Researcher: The binder covers a mostly helical surface, bordered by loops, on a nuclear transcription regulator from Lotharella.

The target sequence is: MKKINIIEKKFINKIIKIFTKRFKLILKNNEKFHYKIIFWKIHRLHWEKNRFISDLRYKQKIISNNSMLNLYCNNHIDKELFKLWKKKGYEIICSVIALGNTRSSSSKNTSNCRIPLLLRINKIKVEPDPVIGCISCVSGDSMNGKPLWWNSELASF

The starting design, a 65-residue minibinder, is: MIEELLSKENIINAIFNILLKAIREAAKEYSKAYGSDDDRKKAKEKIEEIFKIILEAAAEIAKRL

In silico complex, binder last:
Amino acid sequence: MKKINIIEKKFINKIIKIFTKRFKLILKNNEKFHYKIIFWKIHRLHWEKNRFISDLRYKQKIISNNSMLNLYCNNHIDKELFKLWKKKGYEIICSVIALGNTRSSSSKNTSNCRIPLLLRINKIKVEPDPVIGCISCVSGDSMNGKPLWWNSELASF
Amino acid sequence: MIEELLSKENIINAIFNILLKAIREAAKEYSKAYGSDDDRKKAKEKIEEIFKIILEAAAEIAKRL
Repeated sequence: MKKINIIEKKFINKIIKIFTKRFKLILKNNEKFHYKIIFWKIHRLHWEKNRFISDLRYKQKIISNNSMLNLYCNNHIDKELFKLWKKKGYEIICSVIALGNTRSSSSKNTSNCRIPLLLRINKIKVEPDPVIGCISCVSGDSMNGKPLWWNSELASF
Repeated sequence: MIEELLSKENIINAIFNILLKAIREAAKEYSKAYGSDDDRKKAKEKIEEIFKIILEAAAEIAKRL
């Protein structure tokens, strides 16, 4: 087993602790929210953690491949989500389960969040996915490289 | 100790992954065709009850870490 740089390991642990603190807060406050909101908070946190780590490795290039391997081995990152982000049209996809092929039924089980907002004419309400909480993760609908979540600033506050 | 801290974070992460998996399995049940609206409602209530139990257990374990 190759040794991981101690300074890099401490840095990564700091990052993991930040997302752990956010998860603990969701758990601490779980009774304040309908369980559906808990679903949505968990999916958004999952996406944000994976995206942050992905950017550290591939965009900023400040963590090593050995650190990525350790994160994979400890189930801190979702390899399937990273694979989807590399595919054209899926660069910011909110979750692996947004695709119909992961739901074991026909393509009509693909989340509406995969339909461009321009194509959601009056017949398709613009609502968050019931499980994921994503309004849109189509790359062309994003202003900031992130999915439009149920609680994005474009929604009423 | 550093090794001990990593173990705690890995345990909490395992709890997160279990909870995420439970949510995703619930999503599969929600998408299934059932014979009646009553059957669909009963399945939904059962899934919500099981999820609440898992969520409460996760919250208690996380408090101790």

Modeller: Binder helix 1 lies across target F23, F39 and I42, while helix 2 meets target Y35 and I38. All structures and binding outcomes here are computed, not measured.

Researcher: What do the binder substitutions I12R and I23Q do?

Modeller: Predicted affinity falls sharply. R12 loses isoleucine's contact with target F23 and brings a positive charge near target K24. Q23 trades packing against target I42 for a hydrogen bond to H43. Both repulsion and lost hydrophobic contact may contribute.

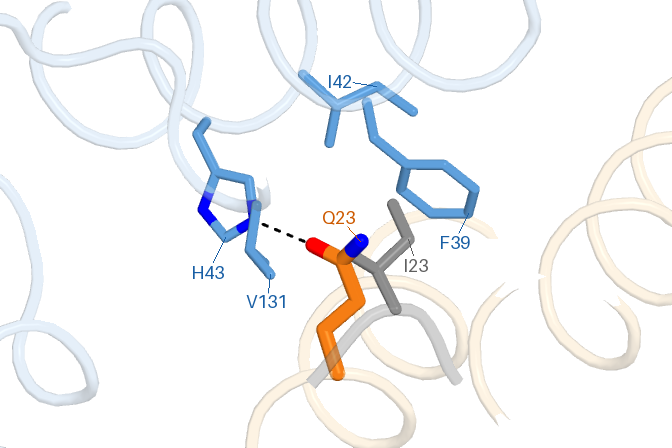
I23Q, with the old side chain gray, the new one orange, and target F39, I42 and H43 blue. These views use one predicted model apiece and draw its polar contacts as dashes; the discussion ignores those that don't recur across predictions.

Researcher: And E48D with A59V, in helix 2?

Modeller: This candidate comes out behind the start in the prediction. The shorter D48 keeps the hydrogen bond to target Y35, while position 59 moves from target L27 to N30, perhaps a poorer partner for a nonpolar group.

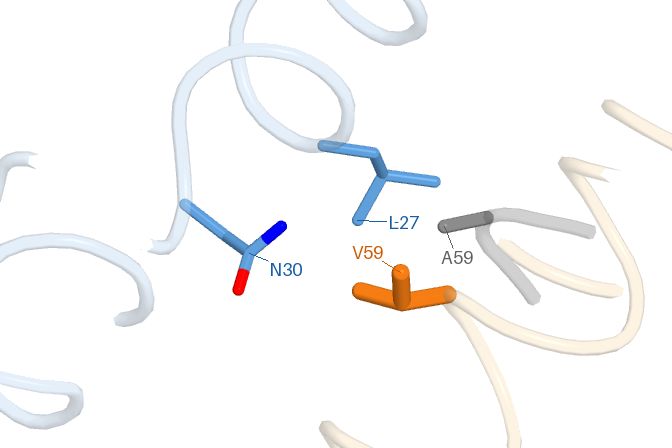
A59V beside target L27 and N30.

Researcher: What about I12L and R24Q?

Modeller: Predicted binding is essentially unchanged, so the start remains the current lead. L12 gives up target F23, and Q24 loses a hydrogen bond to target S95 but still touches I97. Neither lost contact appears essential.

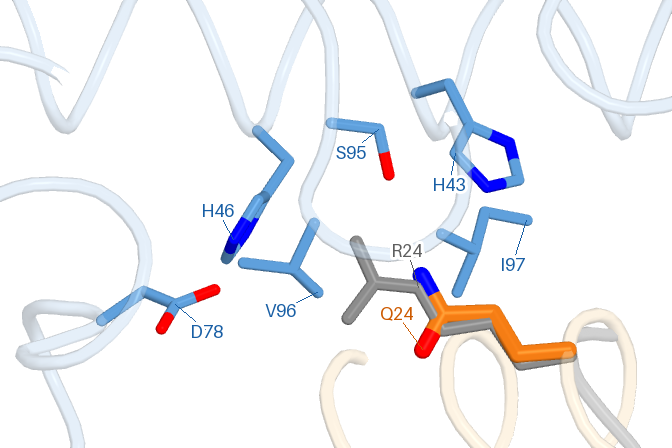
R24Q near target S95 and I97.

Researcher: N10T with F16N?

Modeller: Predicted binding is much weaker, and the binder cannot be placed reliably. Originally N10 hydrogen-bonds to target H76, and F16 nestles among target F23, I42, L45 and H46. A small, polar asparagine probably cannot replace that ring, though T10 may also contribute.

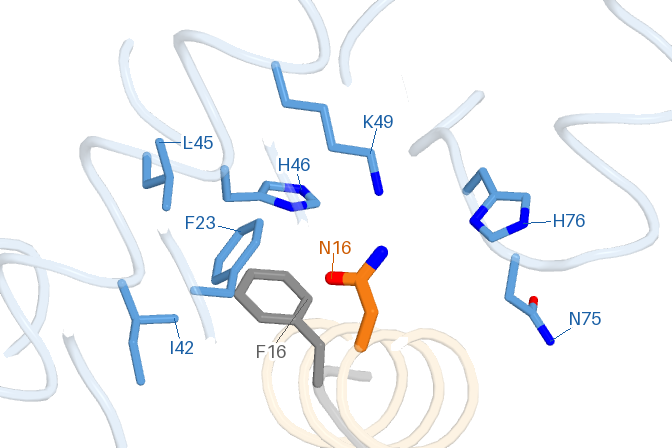
F16N among target F23, I42, L45 and H46.

Researcher: How do I23G and E48D fare?

Modeller: Predicted affinity rises, making this the current lead. Lacking a side chain, G23 leaves target F39 and I42 and only grazes the surface, while binder L19 gains F39. D48 still hydrogen-bonds to target Y35. Glycine may let helix 1 settle differently, but neither substitution is tested alone.

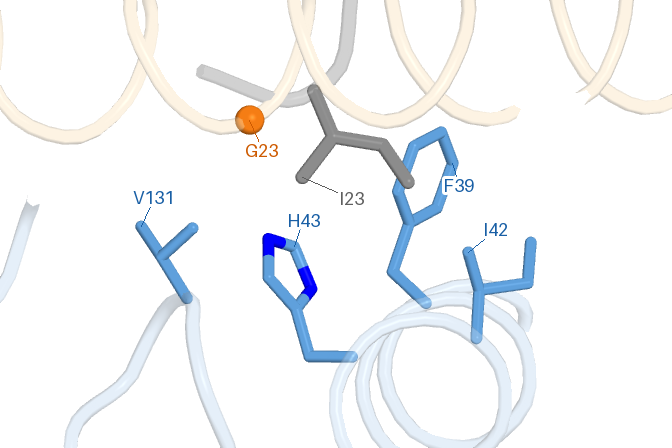
I23G near target F39, I42 and H43.

Researcher: A26Q and K32Q?

Modeller: They are expected to hurt. Q26 rests against target V131, which alanine only brushes, and Q32, in a binder loop, gains a faint contact with target S104. These contacts do not explain the decline.

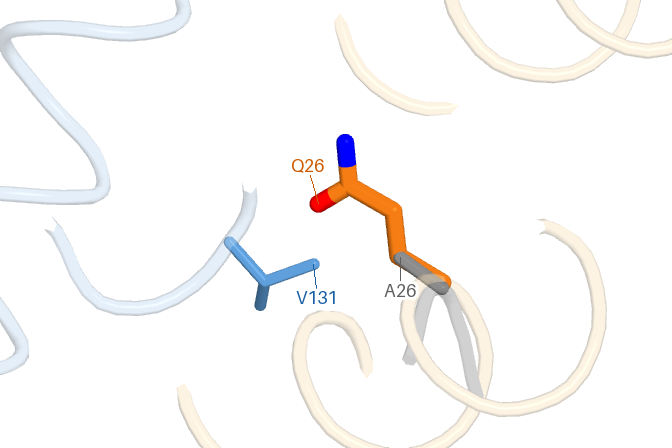
A26Q beside target V131.

Researcher: What happens with L19E and A62E?

Modeller: Predicted affinity falls steeply, with no dependable binding arrangement. In the current lead, L19 lies against target F23, F39 and I42, while A62 skims target L27. Burying a charge at 19 is a likely cost, since glutamate must shed its water.

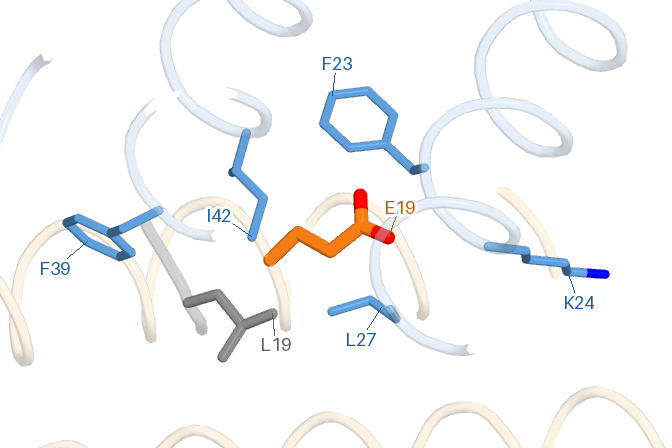
L19E among target F23, F39 and I42.

Researcher: And L20R with S31Q?

Modeller: The candidate is predicted to bind far more weakly. R20 gains a salt bridge to target D78 and a hydrogen bond to H46, but loses leucine's packing against I42 and H43. Q31 loses target R103. The new polar bonds apparently cannot compensate.

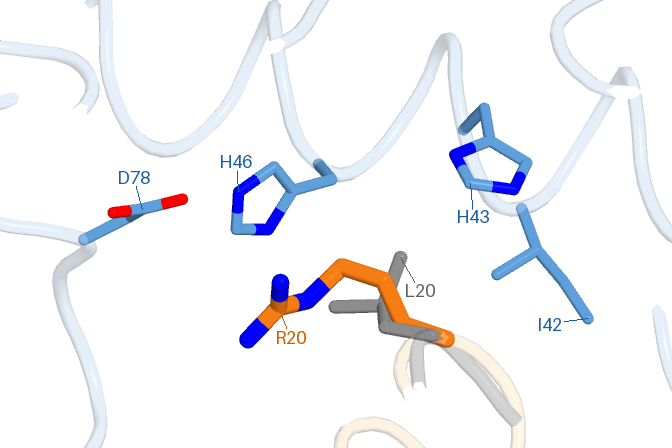
L20R with target I42, H43, H46 and D78.

Researcher: What about L20I with Y30T?

Modeller: Predicted binding is weaker. I20 touches the same target residues as leucine, whereas T30 loses tyrosine's contact with target P130. That loss may matter, as may isoleucine's different branching.

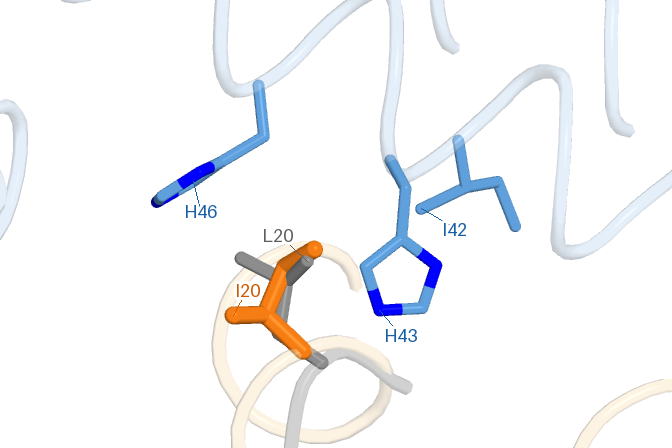
L20I against target I42, H43 and H46.

Researcher: I15L and L19V?

Modeller: The pair comes out behind in the prediction. L15 retains target F23, but the shorter V19 loses it, keeping only F39 and I42. This suggests that position 19 needs reach as well as hydrophobicity.

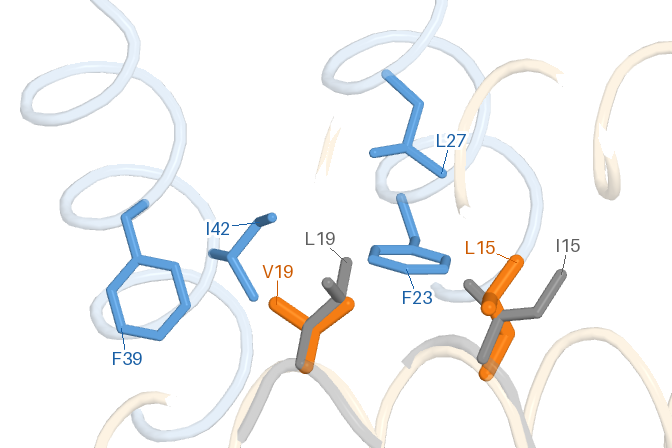
L19V and I15L near target F23, F39 and I42.

Researcher: How about F16V with L55Y?

Modeller: Predicted affinity falls. V16 keeps target F23 but loses I42 and H46. Y55 adds packing and a backbone hydrogen bond at target L27, yet binder I12, I15 and L19 all lose target F23. Poorer packing along helix 1 plausibly outweighs the gain.

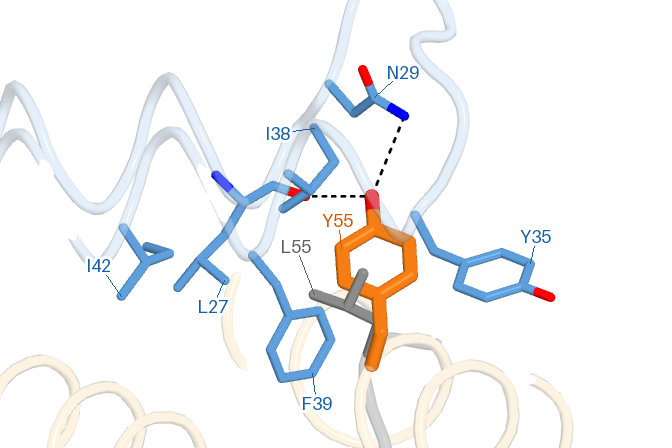
L55Y beside target L27, Y35 and I38.

Researcher: I15V and K28R?

Modeller: Predicted affinity holds about level, and neither is kept. V15 preserves the contact with target F23. Where K28 brushes target T102 and R103, R28 sits near the positive charge of R103, with no evident net penalty.

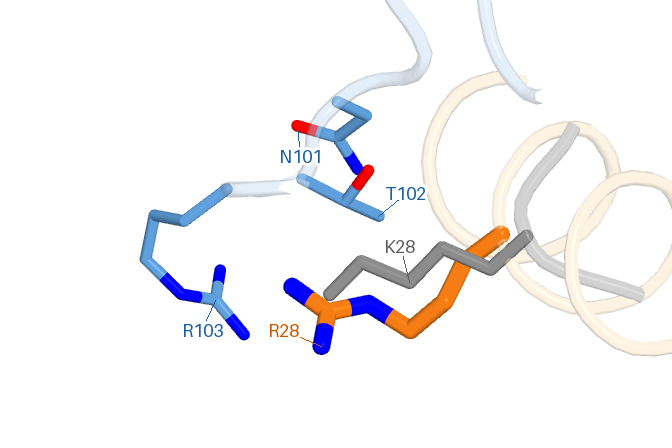
K28R near target T102 and R103.

Researcher: What do I12L and F51M do together?

Modeller: This candidate is predicted to bind more tightly and becomes the current lead. L12 keeps target T20 but loses F23 and K24, while M51 touches target Y35 and F39 as phenylalanine does. The contacts do not explain the gain. Flexible methionine may fit better, but its effect is not isolated.

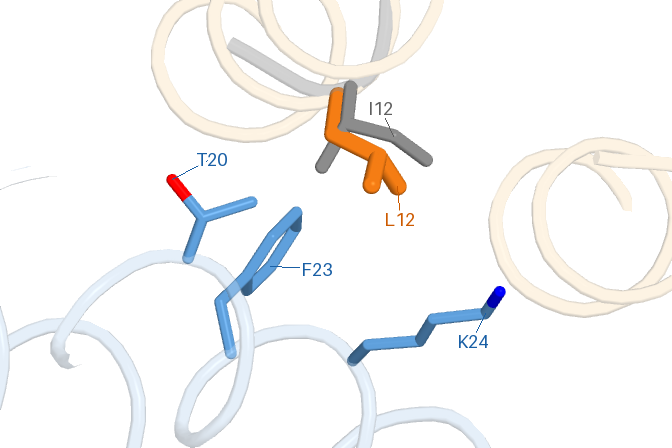
I12L beside target T20, F23 and K24.

Researcher: And L55K with K63E?

Modeller: They are expected to hurt badly. K55 adds a hydrogen bond to target N30, but carries a charge into leucine's place against target Y35, I38 and F39, probably an unfavorable setting. Position 63 has no lasting target contact in either form.

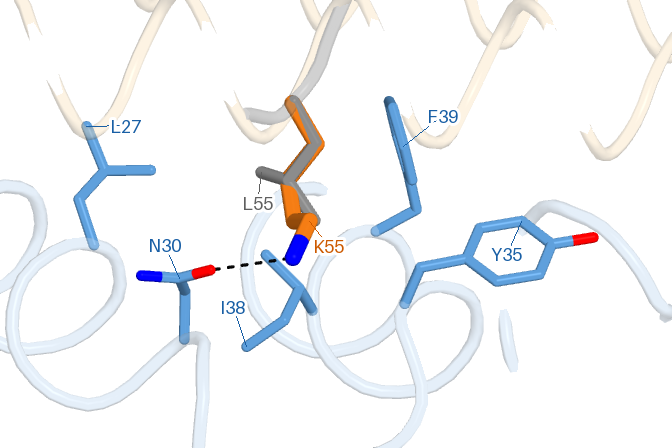
L55K among target N30, Y35, I38 and F39.

Researcher: I15K with N17Y?

Modeller: Predicted binding is far weaker, and no trustworthy pose emerges. In the current lead, I15 touches target F23 and N17 hydrogen-bonds to the backbone of target N75. Either a charge beside that ring or a bulky replacement for the amide could be responsible.

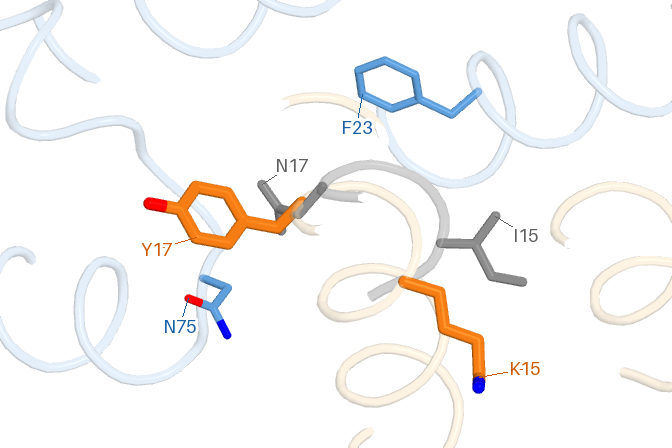
N17Y and I15K with target N75 and F23.

Researcher: What about L19W and L20H?

Modeller: The candidate comes out far behind in the prediction. W19 exchanges target F23 for H43, while H20 keeps leucine's neighbors. The binder shifts, and its N13 loses a hydrogen bond to the backbone of target N75. The rings may be too bulky for the original fit.

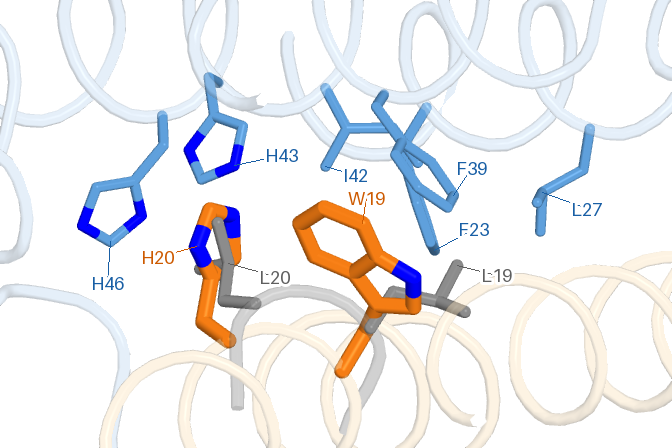
L19W and L20H near target F23, I42 and H43.

Researcher: E9K and D48I?

Modeller: Predicted binding hardly changes, so the current lead stands. K9 leaves target K17 and only grazes nearby residues. I48 still touches target Y35 but cannot hydrogen-bond to it, suggesting that this bond is dispensable.

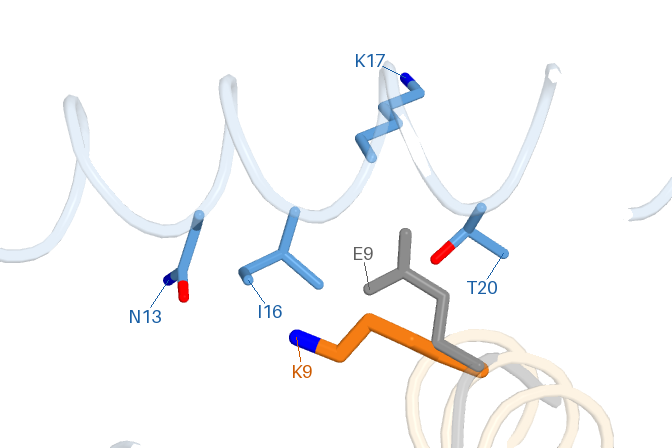
E9K near target I16, K17 and T20.

Researcher: Which design is best overall?

Modeller: The one carrying I12L, I23G, E48D and F51M, which is predicted to bind far more tightly than the start.

Its sequence is: MIEELLSKENILNAIFNILLKAGREAAKEYSKAYGSDDDRKKAKEKIDEIMKIILEAAAEIAKRL

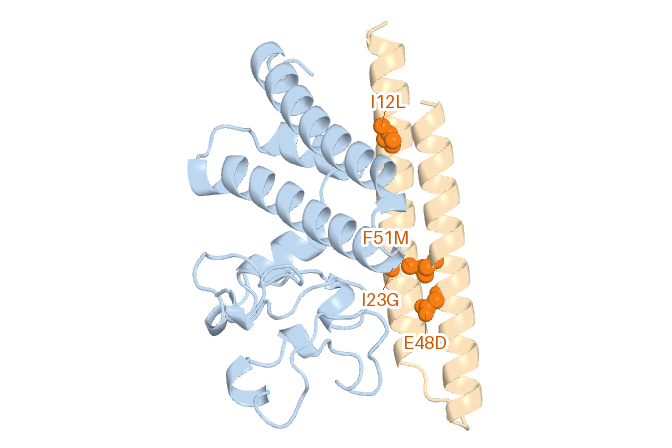
The final complex, with the target pale blue, the binder pale orange and side chains that differ from the start as orange spheres.

Researcher: What does this target want from a binder?

Modeller: The predictions favor a well-fitted hydrophobic center, though paired substitutions make each preference an inference. On binder helix 1, that means F16, L19 and L20 covering target F23, F39, I42 and H46, with isoleucine or valine at 15. Alongside them, binder N13 and N17 supply amides that hydrogen-bond to the target backbone around N75.

On helix 2, the predictions favor nonpolar M51 and L55 against target Y35 and F39. Binder M51 is favored together with L12, and tiny G23 together with D48, while positions 9, 24 and 48 appear tolerant.

They disfavor charges at binder positions 12, 15, 19, 20 and 55, smaller side chains at 16 and 19, and rings at 19 and 20 together, even where a substitution adds a hydrogen bond or salt bridge.